User: The target is a DUF2487 family protein from Bacillaceae, possibly a single domain of it.

Target sequence: MRWTPKDIDTFEEAREYIDTVLIPLVPVSFEKEMKQSASMYDFINMLTAAIENQFKGRIMLLPSLAYLTSLSIDKRMDQVKAWTAEVGSFKNICFITSDNEWKAREQELEGTLIWIPSIPLEHLEENQIRAMINDQARQVFDLFTRKWNES

Starting minibinder: SNKKILRKVVKQLRKLLQKGGSANVDLSQIQKVDDDSEIVRELKSLKSGKYTYDQIQELFNRVFVLAFR

Predicted structure:
Amino acid sequence: MRWTPKDIDTFEEAREYIDTVLIPLVPVSFEKEMKQSASMYDFINMLTAAIENQFKGRIMLLPSLAYLTSLSIDKRMDQVKAWTAEVGSFKNICFITSDNEWKAREQELEGTLIWIPSIPLEHLEENQIRAMINDQARQVFDLFTRKWNES
Amino acid sequence: SNKKILRKVVKQLRKLLQKGGSANVDLSQIQKVDDDSEIVRELKSLKSGKYTYDQIQELFNRVFVLAFR
């Protein structure tokens, strides 16, 4: 499921199957790390699209939560906690990011953090990008299947 | 209707995924779908029998898309 009007109509009919929300966390920087933050955004968007394609009947992929790296980590955490409160009815709340700052504060998140190292895509051919994204999506697929089979 | 048949298959596959592991999958109901699309023909070529968890998850994804399109 994606955040579109058509998929929301489907969600209303298929609510019993959609038990996991996936929230991408992406940094936005306007100074010396601008290109790096854009690269992380590009990678996470392609990866989460590939993941959602495998789990259309189990995962709701939300719009990326974009945050300014100029703001304090506490203000960024307040945004994440507000989103977590809104989706609290989902059985599983998962965050996905390439930003290391979230790993240091993983214990404060009310959900599962999936951290994947970013891979710069701008110098790769389309076939190389597709193969690498599919490999990373397979690793996330394995994490989800283990999580859903717990208990 | 086609949607009713496909949604019954979705329910079976979801129950099997909740149990975890490999399971026997009954795909006989798919033969009743009145649709000549390539996607449905590919589904009709699948045999009932034992499937791994990963295969059941992939099949759930394919049937779900058809059942709720």

Expert: All structures and binding effects here are model predictions, untested by experiment.

User: What does F64N do? The binder's Phe64, in helix 4, lies against the target's Met1, Thr10, Ala14, Tyr17, Lys56 and Gly57.

Expert: The variant ranks far worse than the starting design, which stays the reference. The model cannot place it reliably. A small polar amide probably cannot fill the space where the ring brings several stretches of the target together.

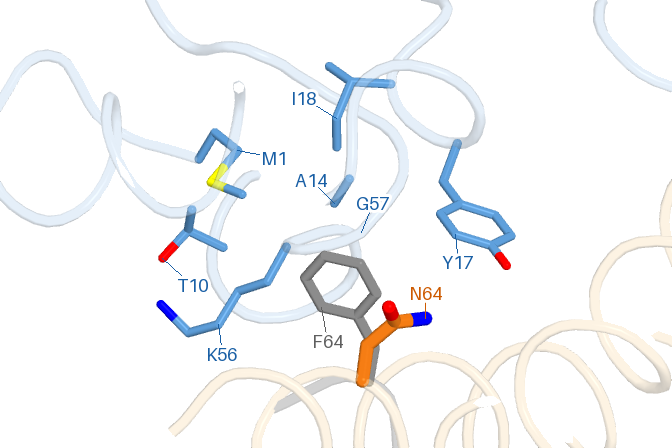
F64N overlaid on the reference pose near target Met1, Ala14 and Tyr17, with the old side chain gray, the new one orange and target residues blue. Here and below, any dashes link polar atoms that lie close in one sampled model; only those that persist from model to model count as bonds in the text.

User: And K11Y + F60W + N61L? Lys11, in helix 1, grazes target Tyr17. Phe60 contacts target Tyr17, Gly57 and Arg58, while Asn61 hydrogen-bonds to the backbone of target Asn53 and Lys56.

Expert: Predicted binding is far weaker, with no dependable pose. Leucine cannot make those hydrogen bonds and tryptophan may be too bulky, but the three effects cannot be separated.

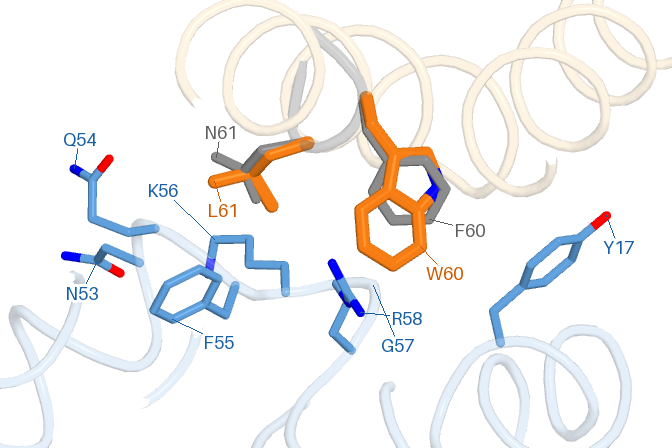
F60W and N61L overlaid on the reference pose beside target Tyr17 and Asn53 through Arg58.

User: What about K11R alone, at that light contact with target Tyr17?

Expert: It ranks worse and is dropped. Arginine grazes Tyr17 just as lysine does, while binder Asp54 loses its contacts with target Arg138 and Phe141. Nothing at position 11 itself explains the decline.

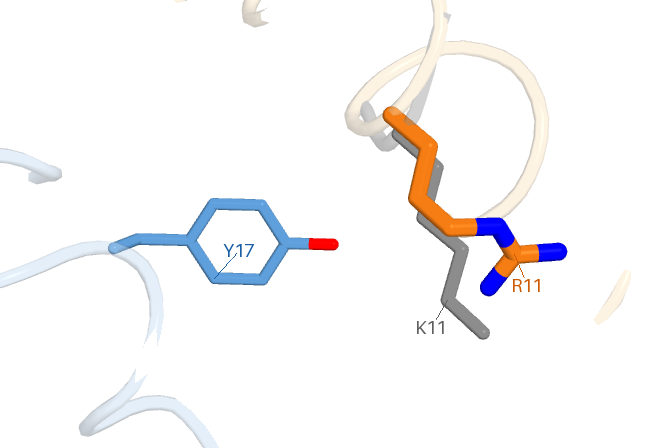
K11R beside target Tyr17.

User: Next is R14Q + Q57M + F60L. Arg14 contacts target Tyr17 and forms a salt bridge with Asp19. Gln57 touches target Phe55 and Phe141 and hydrogen-bonds to Arg58, which Phe60 also touches.

Expert: This is a far poorer predicted binder, and its placement is uncertain. It gives up a charge pair, a polar amide and an aromatic ring at once, and any of those losses could matter.

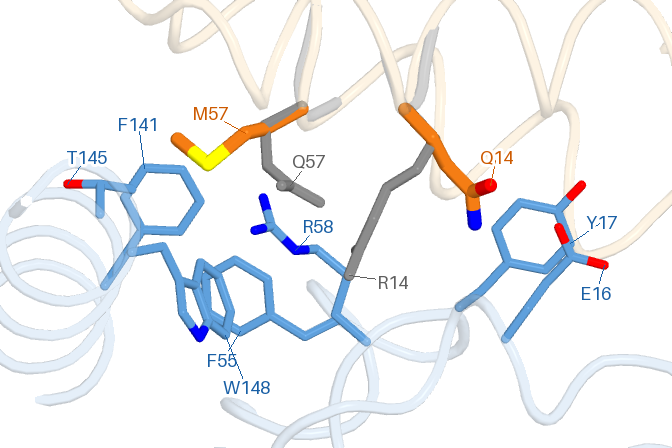
R14Q and Q57M overlaid on the reference pose near target Tyr17, Phe55, Arg58 and Phe141.

User: How does L17A + D54M + F68L fare? Leu17 brushes target Arg58 and Asn149, Asp54 pairs with target Arg138, and Phe68 covers target Thr10, Glu13, Ala14 and Tyr17.

Expert: The modelled interaction gets far weaker, and no convincing complex emerges. Shrinking Phe68 may leave that helical surface poorly covered, though the other mutations could contribute.

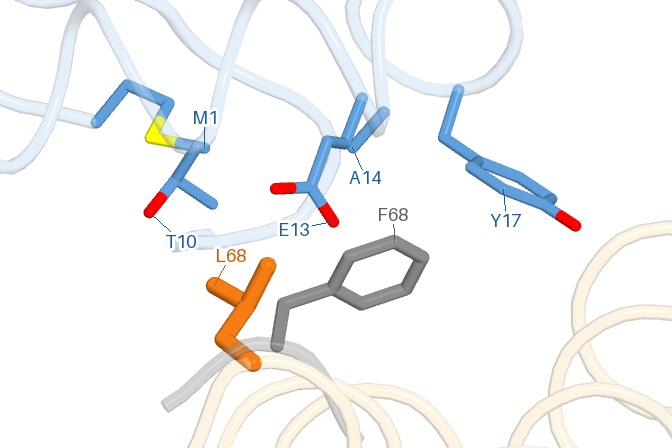
F68L overlaid on the reference pose near target Thr10, Glu13, Ala14 and Tyr17.

User: What if F60Y adds a hydroxyl to the ring that meets target Tyr17, Gly57 and Arg58?

Expert: The variant ranks better and becomes the reference. Tyr60 rests on target Gly57 and hydrogen-bonds to its backbone, which glycine leaves accessible. That bond likely explains the gain, even though the ring's other contacts fade and binder Tyr53 and Gln57 lose their hydrogen bonds to target Arg58.

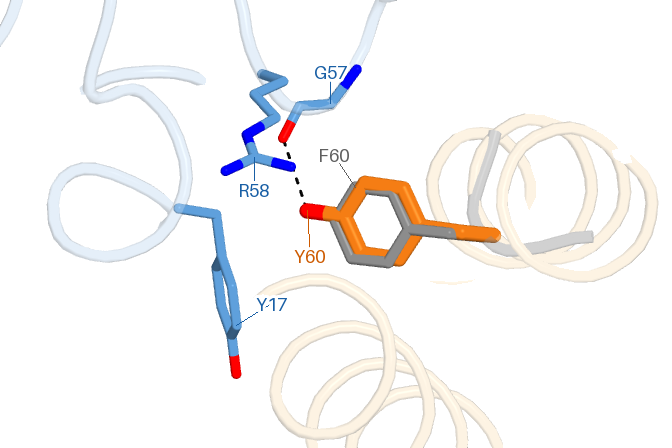
F60Y beside target Tyr17, Gly57 and Arg58.

User: Then R14Y? Besides engaging target Tyr17 and Asp19, Arg14 sits close to the target's positively charged Arg58.

Expert: It is predicted to bind better, so Tyr14 is carried forward. The tyrosine lies against target Tyr17 and Asp19, hydrogen-bonding to Asp19 and the Glu16 backbone. Binder Tyr53 also regains its bond to target Arg58. Removing the charge repulsion while keeping a partner for Asp19 plausibly outweighs the lost salt bridge.

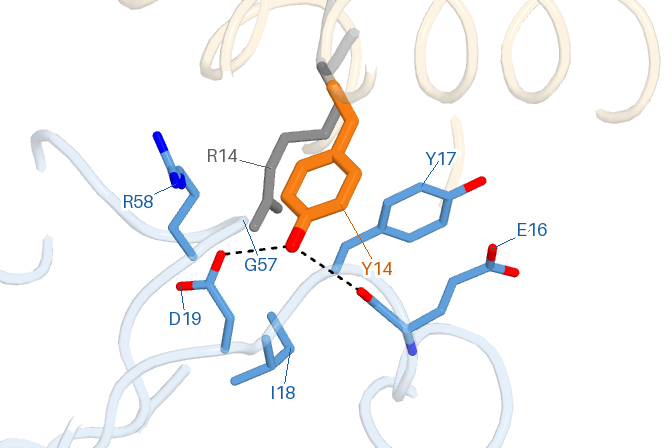
R14Y among target Glu16, Tyr17, Asp19 and Arg58.

User: What happens with R7K + Y14E + Q57E? Arg7 forms a salt bridge with target Glu13, Tyr14 bonds to target Glu16 and Asp19, and Gln57 now touches only target Phe55.

Expert: The combination ranks far worse. Lys7 keeps the salt bridge and Glu57 gains one with target Arg58, but Glu14 retains only the Tyr17 contact. An acid near the target's Asp19 may be unfavorable, and the extra charge pair does not rescue the variant.

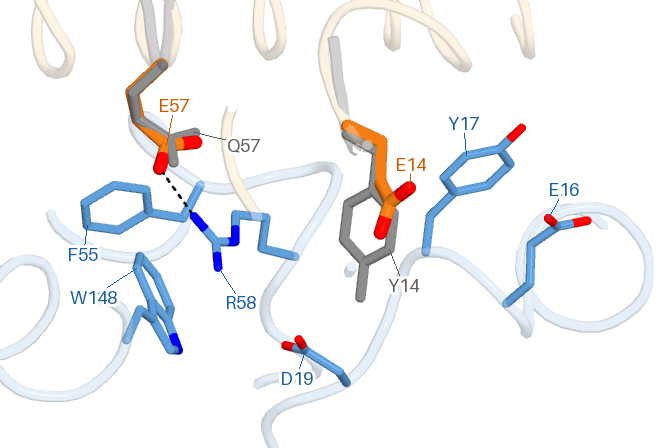
Q57E and Y14E near target Tyr17, Asp19, Phe55 and Arg58.

User: And E58I? The binder's Glu58 only skims target Gln54.

Expert: Predicted binding is essentially unchanged, so the reference keeps Glu58. Isoleucine finds no lasting partner, suggesting that this position contributes little in the current pose.

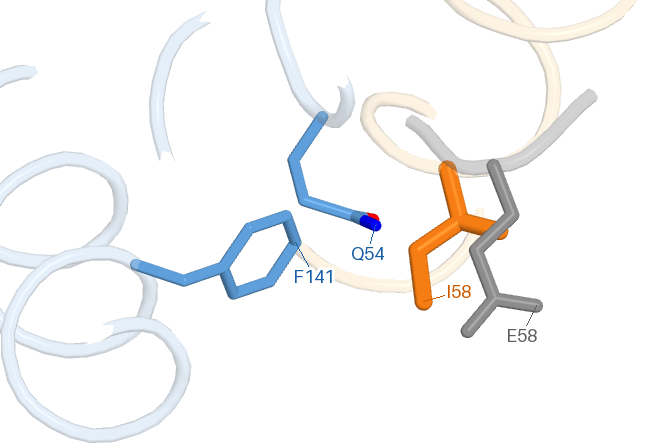
E58I near target Gln54 and Phe141.

User: How about D54V + Q57L + N61Y? Asp54 now just brushes target Thr145, Gln57 meets target Phe55, and Asn61 bonds to the backbone of target Asn53, Gln54 and Lys56.

Expert: The variant is predicted to bind far worse, despite new contacts. Val54 reaches target Phe141, Leu57 meets Phe141, Thr145 and Trp148, and Tyr61 spreads over Gln54, Phe55, Gly57 and Arg58. The backbone hydrogen bonds at position 61 vanish, however, and covering polar groups without satisfying them may cost more than the packing gains.

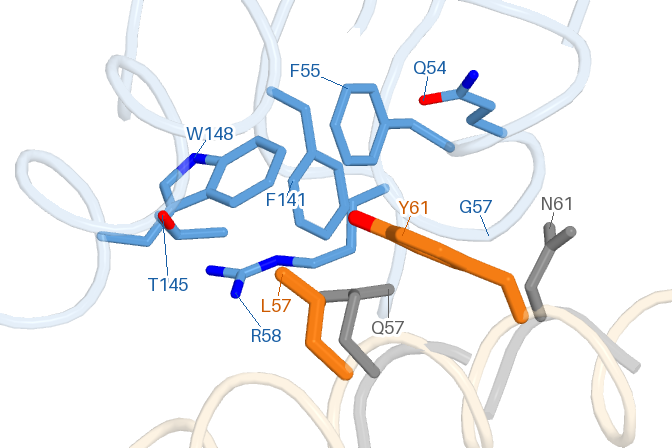
N61Y and Q57L beside target Gln54, Phe55, Arg58, Phe141 and Trp148.

User: What of Y14F + Q57Y + N61Q? These replace the partners of target Asp19, Phe55 and the backbone around Gln54, respectively.

Expert: It ranks far worse, and the binder adopts a different pose. Phe14 meets target Pro117, Tyr57 meets Met40 and Pro117, and both Tyr57 and Gln61 hydrogen-bond to Ser118. Losing a hydroxyl and enlarging two side chains probably spoils the original fit, so these contacts are no evidence of a useful second site.

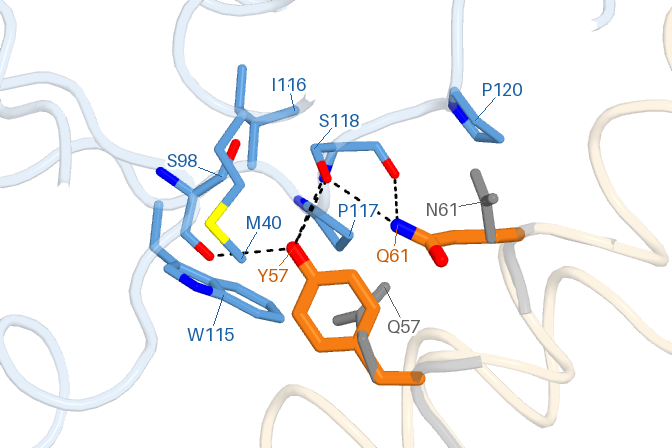
Q57Y and N61Q near target Met40, Pro117, Ser118 and Pro120, with the old binder overlaid on the new pose.

User: Consider Y14N + I39A + N61T. Tyr14 engages target Glu16, Tyr17 and Asp19; Ile39, in helix 3, has no regular target contact; and Asn61 holds the backbone around target Gln54.

Expert: The modelled interaction gets stronger, and all three mutations enter the reference. Asn14 touches only target Tyr17, and Ala39 stays out of contact. Thr61 keeps a bond to the target's Gln54 backbone and nestles against Phe55 and Lys56. Elsewhere, binder Gly21, Tyr53 and Asp54 gain contacts with target Asn149, Trp148 and Phe141, respectively. Closer seating against that helix may help, but no single mutation can be credited.

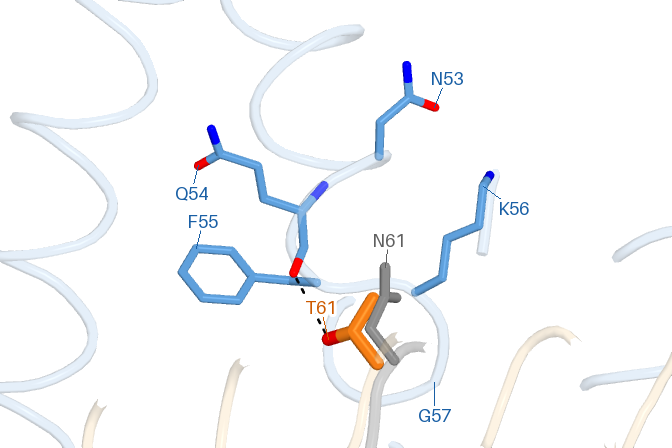
N61T beside target Asn53 through Gly57.

User: What about N14Y + D54N + E58I? Asn14 touches target Tyr17. Asp54 now contacts target Phe141 and hydrogen-bonds to Thr145, close to the acidic Asp142. Glu58 touches target Phe141 and pairs with Arg138.

Expert: This is a better predicted binder and takes over as the reference. Tyr14 restores the bond to target Asp19. Asn54 keeps the Phe141 and Thr145 contacts without a negative charge beside Asp142, and Ile58 lies against Phe141, giving up the salt bridge. Each is a plausible contributor, although E58I alone is neutral in the earlier design.

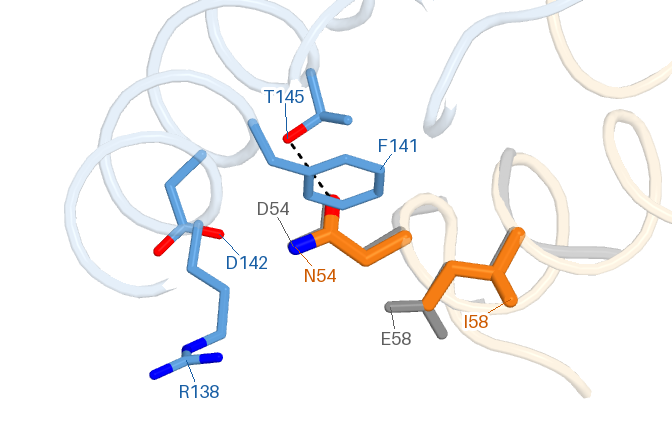
D54N and E58I near target Arg138, Phe141, Asp142 and Thr145.

User: What does Q57N do? Gln57 now touches target Phe55, Phe141, Thr145 and Trp148 and hydrogen-bonds to Arg58.

Expert: Predicted binding is weaker, so Gln57 stays. Asparagine keeps Phe55 and Phe141 and bonds to the target's Gln54 backbone, but misses Arg58, Thr145 and Trp148. Binder Gly21 and Tyr53 lose target contacts too. With one methylene fewer, the amide seems too short to span the site.

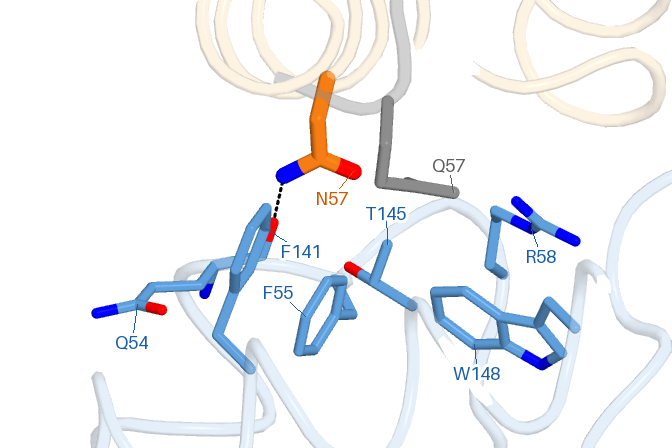
Q57N among target Phe55, Arg58, Phe141, Thr145 and Trp148.

User: And Q57K, replacing that same glutamine between target Arg58 and the aromatic rings?

Expert: It ranks far worse. Lysine touches only target Phe141, and the same Gly21 and Tyr53 contacts disappear. Length alone appears insufficient: lysine cannot accept a hydrogen bond from target Arg58 and probably repels it.

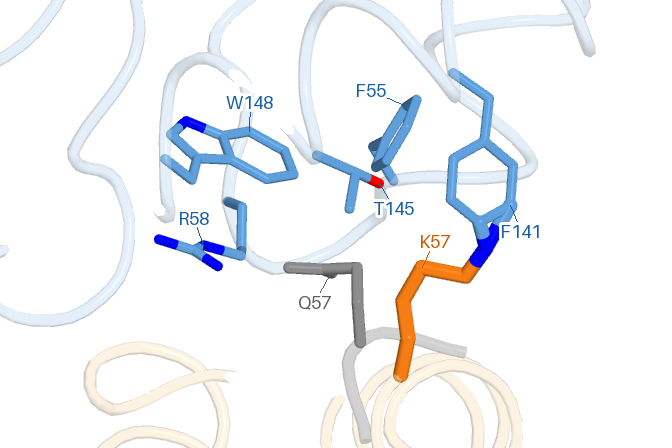
Q57K among target Phe55, Arg58, Phe141, Thr145 and Trp148.

User: How does T61N compare? Thr61 bonds to the target's Gln54 backbone and touches Phe55 and Lys56.

Expert: The two rank about the same, and the reference keeps Thr61. Asparagine bonds to the backbone of target Asn53, Gln54 and Lys56, apparently trading some packing for hydrogen bonds. Either small polar residue seems to suit, which argues against threonine alone explaining the earlier gain.

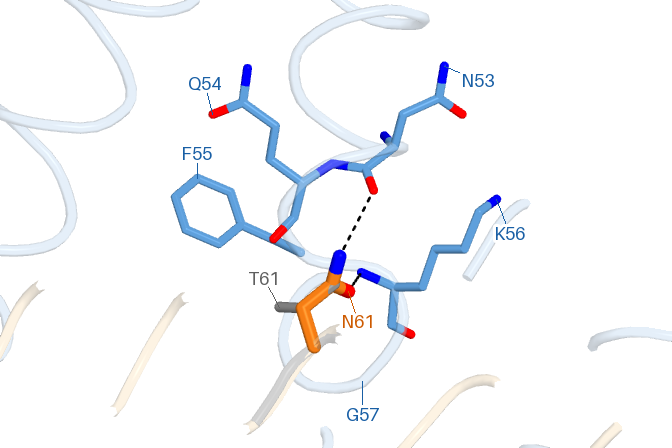
T61N beside target Asn53 through Gly57.

User: What about K11R + Y14I + F64Q? Lys11 grazes target Tyr17, Tyr14 bonds to target Asp19, and Phe64 sits against target Met1, Thr10, Ala14, Lys56 and Gly57.

Expert: The variant is a far poorer predicted binder, with no trustworthy pose. The result echoes F64N, where an amide also replaces the ring, but K11R is unfavorable alone and isoleucine cannot bond to Asp19, so all three may contribute.

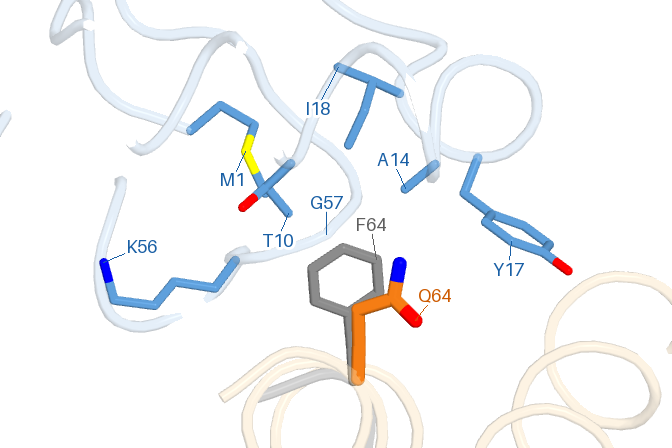
F64Q overlaid on the reference pose near target Met1, Thr10, Ala14, Lys56 and Gly57.

User: Which design comes out best, and what does this target want?

Expert: The best carries R14Y + I39A + D54N + E58I + F60Y + N61T. It ranks far better than the start, and its interface is predicted with confidence.

Final sequence: SNKKILRKVVKQLYKLLQKGGSANVDLSQIQKVDDDSEAVRELKSLKSGKYTYNQIQILYTRVFVLAFR

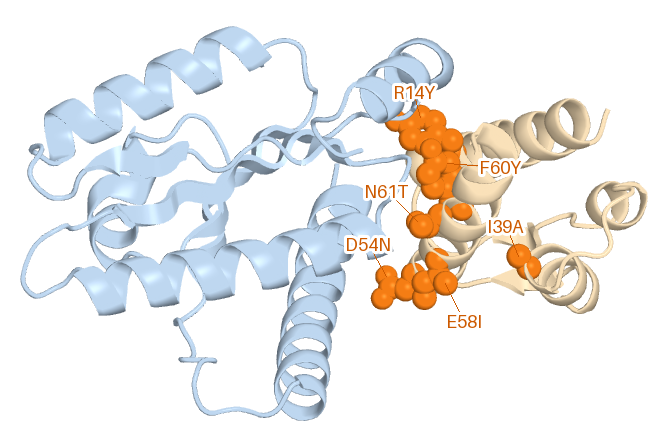
The whole final complex, with the target pale blue, the binder pale orange and side chains that differ from the start as orange spheres.

The predictions favor an interface carried mainly by binder helix 4. It presents Phe64 and Phe68 to the surface around target Thr10 and Ala14, with the evidence strongest for Phe64. Position 60 favors tyrosine, bonding to the target's Gly57 backbone, and position 61 a small polar residue, threonine or asparagine, for the backbone near target Gln54. Position 57 favors glutamine, neutral and long enough to reach both target Arg58 and the aromatic rings. Tyr53, Asn54 and Ile58 cover the target helix from Phe141 to Asn149, though their individual benefits are not established. In helix 1, tyrosine at 14 is favored over arginine beside target Asp19, while Arg7 pairs with target Glu13.

The predictions disfavor an amide at 64, a shorter or positively charged side chain at 57, and arginine at 11. Less certainly, they argue against bulk at 61 and against like charges near target Asp19 or Asp142.